Engineer: The target is a nitrogen regulatory P-II family protein from Treponema parvum.

Target sequence: MPDTGDEKIKLRRLEIICSQSIAEDMLEGFKYKKIKCYTQFPSVMGSGYSVPKLGDSIWPQLNTMFIVYCTKDDAKKIRELITDLRKQYVGEGLACYVSKAKEW

Starting minibinder: GLSFEELKEIARKQGNKASLLGIEFSEEVVKEFKNGLSSELIDEFLDRVLTEDFSPKDKRYLIRQLLSNAEFAKLGGKMKNADEIIEKLKAEL

Computed backbone of the complex, before any changes:
Amino acid sequence: MPDTGDEKIKLRRLEIICSQSIAEDMLEGFKYKKIKCYTQFPSVMGSGYSVPKLGDSIWPQLNTMFIVYCTKDDAKKIRELITDLRKQYVGEGLACYVSKAKEW
Amino acid sequence: GLSFEELKEIARKQGNKASLLGIEFSEEVVKEFKNGLSSELIDEFLDRVLTEDFSPKDKRYLIRQLLSNAEFAKLGGKMKNADEIIEKLKAEL
């Protein structure tokens, strides 16, 4: 692990919830941006996650969830990917929450 | 939030035919869902996906949308004979 002499390297935890219909594009985007470490929950159900910034509507479909622990730089790459996917897939839900994390 | 008509207008202005069809499907699903999602609706939209001019990538996206809605409806007990249409959709992927 790269270490600037400080064991308090700040990681980011990204929680990404999106329609299953765009999961393939998300995975291709991870590959393109060299995001190698993630966990996918391939089929999840929930309320309110499928209508991010365009308002609320209940869309009766299955979602997928990704959990990514990454550097701040990789989080920025993922933010770019999410922005592009939101533009491409109008009307599909894509939610992303970011928090700070420490590895134990 | 945005209505289905507002979402369709955004897709139209972008020239985004795949999203437009996906939004149209979602609108019909919401109308039907109280009475159960019909396999006939899914078949109708699958036929449009396969016969209209879509790239292979857009076809996969649309078929996966249809599949996700069918599987959700099956889990919720909102679709009879869901296995047949789900297998049909998977065969097109």
């Amino acid at each position: 692990m790269p270490d600037t002499g400080d064991e308090k390297i700040k990681l980011r935890r990204l929680e990404i919830i999106c329609s299953q219909s765009i999961a393939e594009d998300m995975l291709e985007g991870f590959k393109y941006k060299k995001i190698k470490c993630y966990t996918q929950f391939p089929s999840v159900m929930g309320s309110g996650y499928s209508v991010p910034k365009l308002g609320d509507s209940i869309w009766p479909q299955l979602n997928t969830m990704f959990i990514v622990y990454c550097t701040k730089d990789d989080a920025k790459k993922i933010r770019e990917l999410i922005t592009d996917l939101r533009k491409q897939y109008v009307g599909e839900g894509l939610a992303c929450y970011v928090s700070k994390a420490k590895e134990w | 939030g945005l209505s289905f008509e507002e979402l369709k207008e955004i897709a139209r202005k972008q020239g985004n035919k795949a999203s437009l069809l996906g939004i149209e499907f979602s609108e019909e699903v919401v109308k039907e869902f109280k009475n159960g999602l019909s396999s006939e609706l899914i078949d109708e939209f699958l036929d449009r996906v396969l016969t209209e001019d879509f790239s292979p990538k857009d076809k996969r996206y649309l078929i996966r949308q249809l599949l996700s809605n069918a599987e959700f409806a099956k889990l919720g007990g909102k679709m009879k004979n869901a296995d047949e249409i789900i297998e049909k959709l998977k065969a097109e992927l």

Every structure and binding effect here is a computed prediction, not a measurement.

Would L2I+L75I change how the binder holds the target?

Analyst: Yes, predicted binding is far weaker. Binder L2, in a loop, only grazed target L54, while L75 in helix 4 rested against target L62. Isoleucine's branching near the backbone may suit that helix less, but the variant has no reliable placement to show which edit matters.

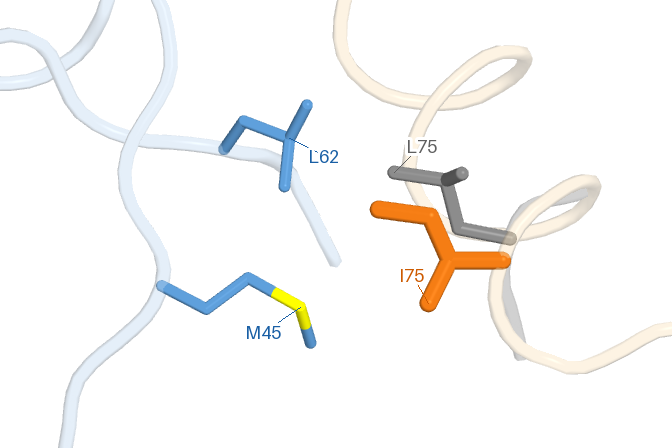
L75I near target M45 and L62, with the old side chain gray, the new one orange and target residues blue. Each close-up shows one of several predicted models, with close polar atoms joined by dashes; the description keeps to bonds found in a majority of the models.

Engineer: Is L2E+Y61R an upgrade?

Analyst: No, a predicted downgrade. Binder Y61 in helix 4 lay against target S21, I22, Y89 and E92, hydrogen-bonding to E92. Arginine makes a salt bridge to E92 but loses I22, and binder S19 loses its hydrogen bonds to the target backbone. The new E2 only skims the target, so the missing aromatic ring is the likelier cause.

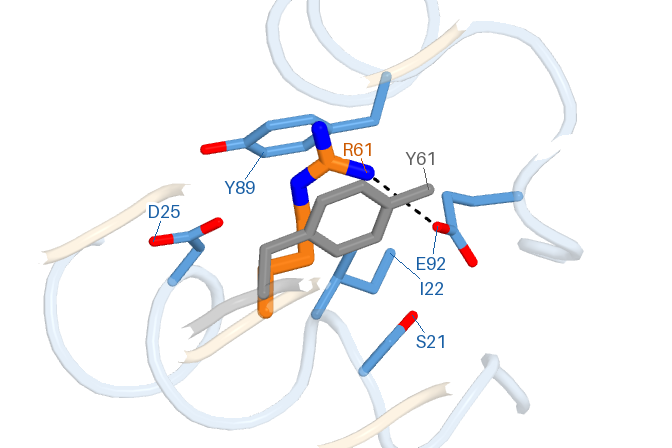
Y61R with target S21, I22, D25, Y89 and E92.

Engineer: Would F4R+Q14K make a stronger or weaker candidate?

Analyst: Neither; it is predicted to be equivalent. In helix 1, binder position 4 trades target W59 for L54, while K14 turns a faint contact into a hydrogen bond with the backbone of target K87. Gain and loss may cancel.

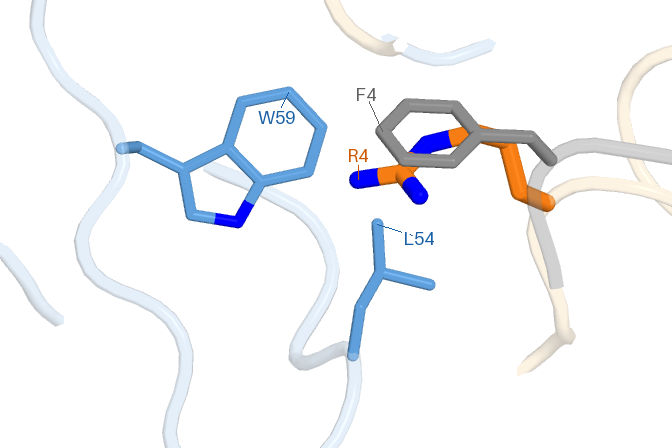
F4R with target L54 and W59.

Engineer: Evaluate S26P+R60K: better binder, worse, or equivalent?

Analyst: Far worse in the prediction, with no dependable bound arrangement. Binder S26 in helix 2 sat against target W59, whereas R60 in helix 4 had no consistent partner. Proline lacks the amide hydrogen that a helix needs, making it the likelier culprit.

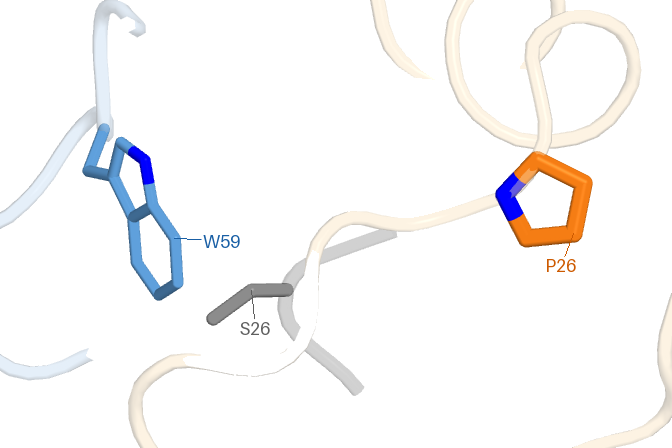
S26P, laid onto the earlier design's pose, beside target W59.

Engineer: Is L2E+F72Y expected to enhance or reduce affinity?

Analyst: It is expected to enhance it, so this becomes the parent. Binder Y72 in helix 4 keeps phenylalanine's contacts with target M45, P60, Q61 and L62, and adds I58. Binder K57, already paired with target D25, also reaches E28. E2 shifts from grazing target L54 to skimming V51 through K53. A broader ring contact may help, but neither edit is isolated.

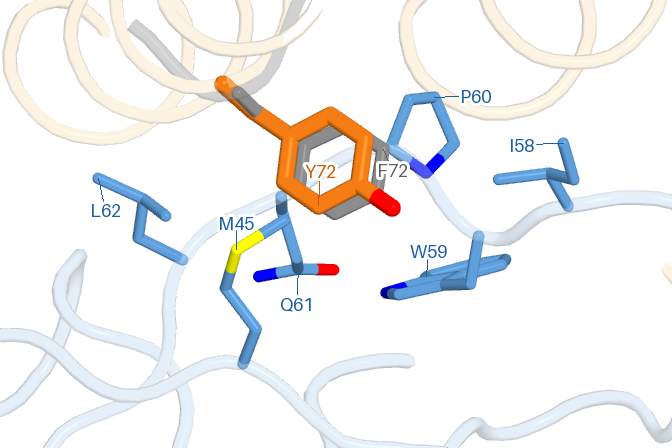
F72Y with target M45 and I58 through L62.

Engineer: Would K57M+Y61N bind any differently from the parent?

Analyst: Yes, far more weakly, as modelled. In helix 4, neutral methionine gives up binder K57's salt bridges to target D25 and E28. N61 hydrogen-bonds to target D25 and Y89, but no longer covers the tyrosine's patch. Those bonds apparently cannot replace both charge pairing and ring packing.

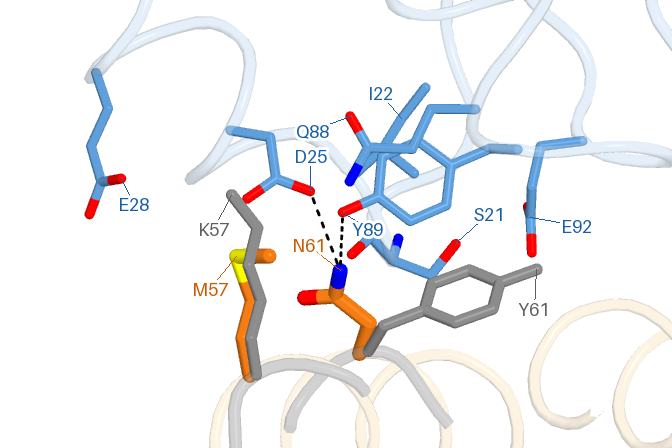
K57M+Y61N with target S21, I22, D25, E28, Q88, Y89 and E92.

Engineer: Does L7M+S19A count as an upgrade?

Analyst: No, more of a predicted sidegrade. Binder M7 in helix 1 keeps target P52 and V90 but loses V51 and G91. In helix 2, A19 lacks the hydroxyl for hydrogen bonds to the backbone of target Q88 and V90, which suggests those bonds are dispensable.

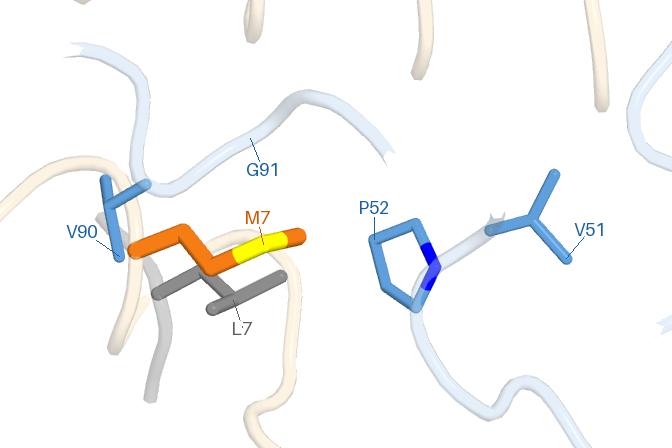
L7M with target V51, P52, V90 and G91.

Engineer: Is the F33K+Y61I variant a stronger or weaker prospect?

Analyst: Much weaker, the prediction suggests. Binder F33 in helix 2 covered target I58 and P60, a nonpolar surface that lysine abandons. I61 retains only target Y89 and cannot hydrogen-bond to E92. Either lost ring could account for the drop.

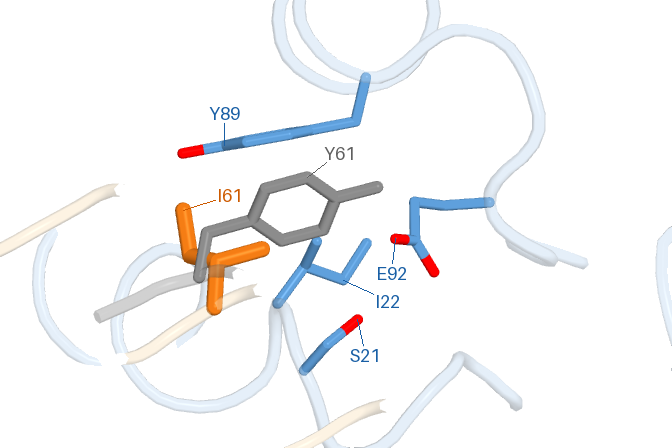
Y61I with target S21, I22, Y89 and E92.

Engineer: How does Q65K+G76N rate: better, worse, or equivalent?

Analyst: A better binder by prediction, and the new parent. Both edits are in helix 4. Binder Q65 hardly reached target S21 and E92; lysine lies against both and forms a salt bridge with E92. N76 brushes target M45, which glycine did not, and binder L75 settles against M45 too. The charge pair plausibly helps, though its share is unknown.

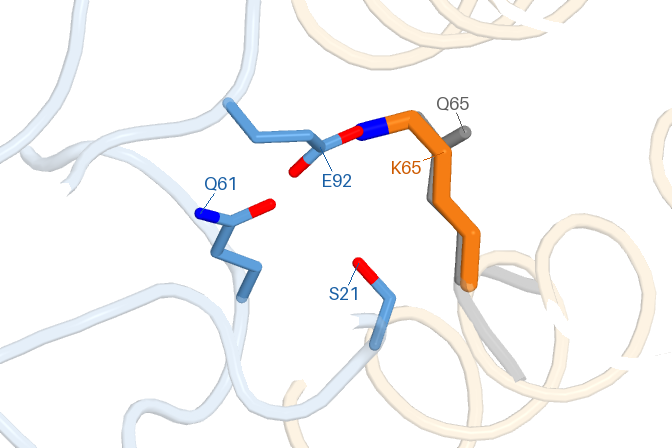
Q65K with target S21, Q61 and E92.

Engineer: Should L7I+N16T raise or lower affinity?

Analyst: Neither is expected, and the parent stays. Binder I7 keeps target P52 and exchanges G91 for V51 and V90, so this spot seems to accept various nonpolar chains. The binder's loop residue 16 loses its hydrogen bond to the backbone of target Q88, at no evident net cost.

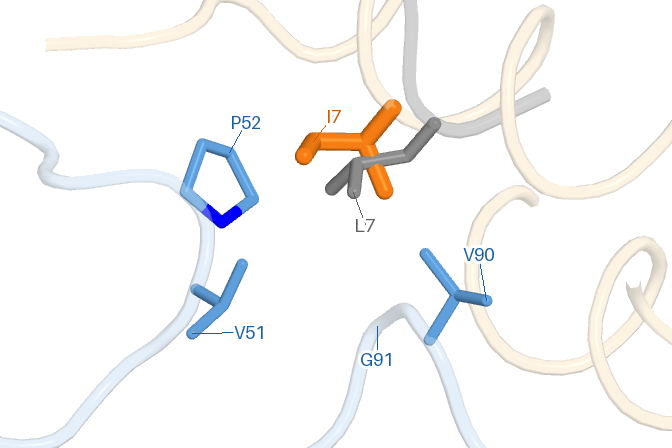
L7I with target V51, P52, V90 and G91.

Engineer: Would E71K+Y72F alter binding?

Analyst: No, predicted binding is essentially unchanged. Binder K71 in helix 4 leans on target L62, which glutamate only grazed. F72 keeps the tyrosine's partners and also touches target I58. Unless K71 compensates, the hydroxyl matters little, which cautions against crediting the earlier gain to F72Y alone.

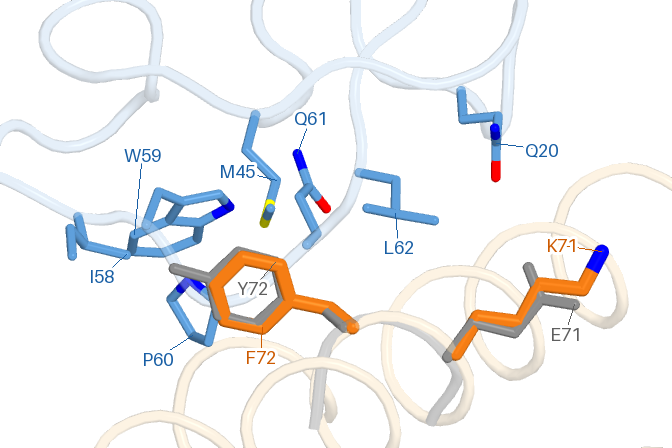
E71K+Y72F with target Q20, M45 and I58 through L62.

Engineer: Is N69S+N76Q a step up?

Analyst: No, a step sideways in the prediction. In helix 4, binder S69 preserves asparagine's hydrogen bond to the backbone of target P60, so either small donor seems to serve. The longer Q76 makes fuller contact with target M45, without a net benefit.

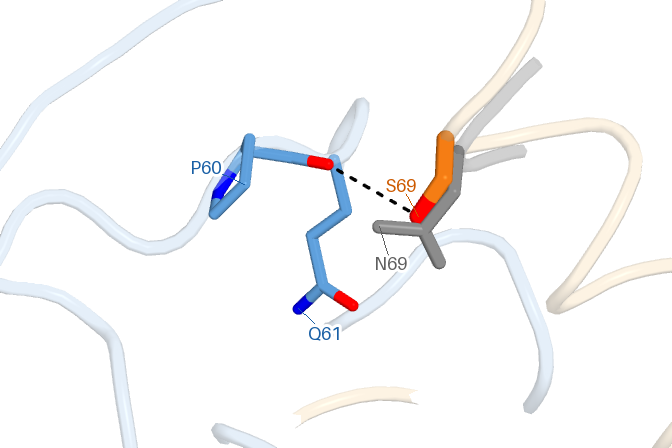
N69S with target P60 and Q61.

Engineer: Would F33Y+F45R be a stronger or weaker candidate?

Analyst: Stronger, as computed, and it becomes the parent. Binder F33 touched only target P60 in the previous parent; tyrosine spans I58 as well, and binder Y72 regains I58. Binder position 45 in helix 3 has no lasting target contact before or after. Wider aromatic coverage may explain the gain, though arginine could contribute indirectly.

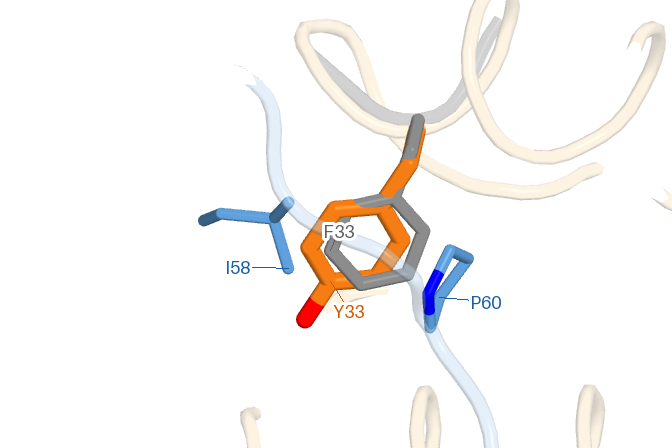
F33Y with target I58 and P60.

Engineer: Evaluate I10E+R60A against that parent.

Analyst: Equivalent in predicted binding. Binder E10 in helix 1 still meets target V90, presumably through its carbon stem. A60 gives up a salt bridge to target E24, and binder R64 loses its own, so pairing with E24 appears optional.

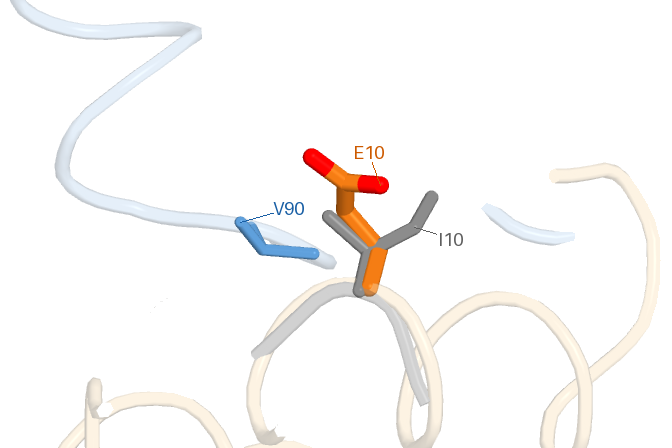
I10E with target V90.

Engineer: Is Q14H+R64N expected to be affinity-enhancing or affinity-reducing?

Analyst: Expected to be neither. Binder H14 drops glutamine's hydrogen bond to the backbone of target K87. The shorter N64 in helix 4 loses both contact with target S21 and the E24 salt bridge almost entirely. Binder R60 switches its pairing to target D25 and E28, perhaps compensating.

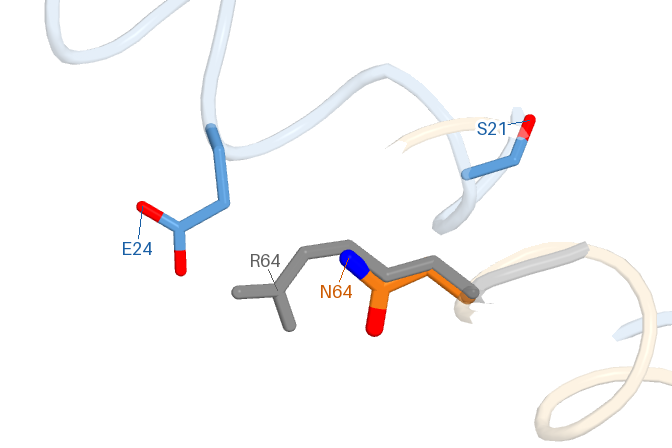
R64N with target S21 and E24.

Engineer: Would R60Y+Y72I leave the binder holding on any differently?

Analyst: Yes, it is modelled to bind more weakly. Binder Y60 touches target E24 without a salt bridge, while I72 loses target I58. Binder F4 and S26 also part from target W59, and V29 from P60. Since losing arginine was tolerated in the design with R60A, the missing ring at 72 is suspect, though a bulky Y60 could also interfere.

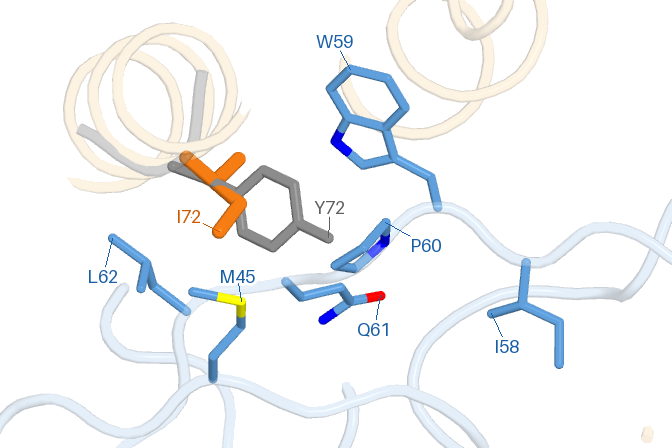
Y72I with target M45 and I58 through L62.

Engineer: Is Y61E+L75M an upgrade?

Analyst: No, a downgrade by prediction. Binder M75 adds target L62 to its M45 contact. E61 hydrogen-bonds to target Y89, but loses I22 and E92 and puts a negative charge near target D25. Repulsion probably compounds the loss of the ring.

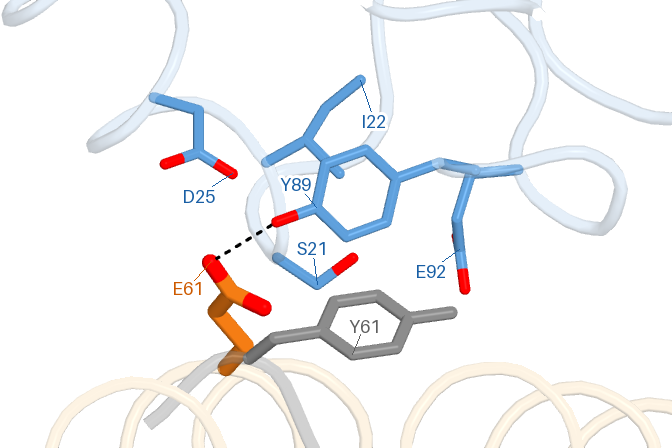
Y61E with target S21, I22, D25, Y89 and E92.

Engineer: Which design is best overall?

Analyst: The one carrying L2E+F33Y+F45R+Q65K+F72Y+G76N, predicted to bind far better than the start, with a confidently modelled interface.

Its sequence: GESFEELKEIARKQGNKASLLGIEFSEEVVKEYKNGLSSELIDERLDRVLTEDFSPKDKRYLIRKLLSNAEYAKLNGKMKNADEIIEKLKAEL

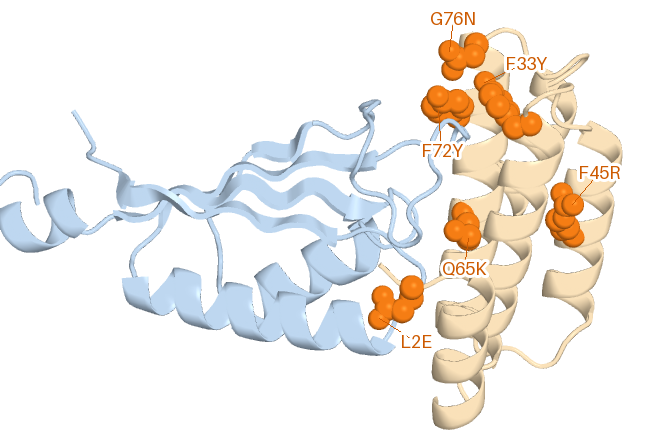
The final complex, with the target pale blue, the binder pale orange and side chains that differ from the start as orange spheres.

Engineer: What does this target want from a binder?

Analyst: The predictions favor aromatic rings over its loops: tyrosine at binder 61 against target S21, I22, Y89 and E92, tyrosine at 33 over target I58 and P60, and tyrosine or phenylalanine at 72 against target M45 and I58 through L62. They also favor positive charge facing its acidic residues, with binder K57 at target D25 and E28, and K65 at E92. These are inferences, since every edit came paired with another.

Binder 7 accepts several nonpolar chains, and 69 either asparagine or serine. The hydrogen bonds from binder 14, 16 and 19, and salt bridges to target E24, look less important. The predictions argue against replacing Y61, removing the rings at 33 or 72, placing an acid near target D25, putting proline in helix 2, and combining isoleucines at 2 and 75.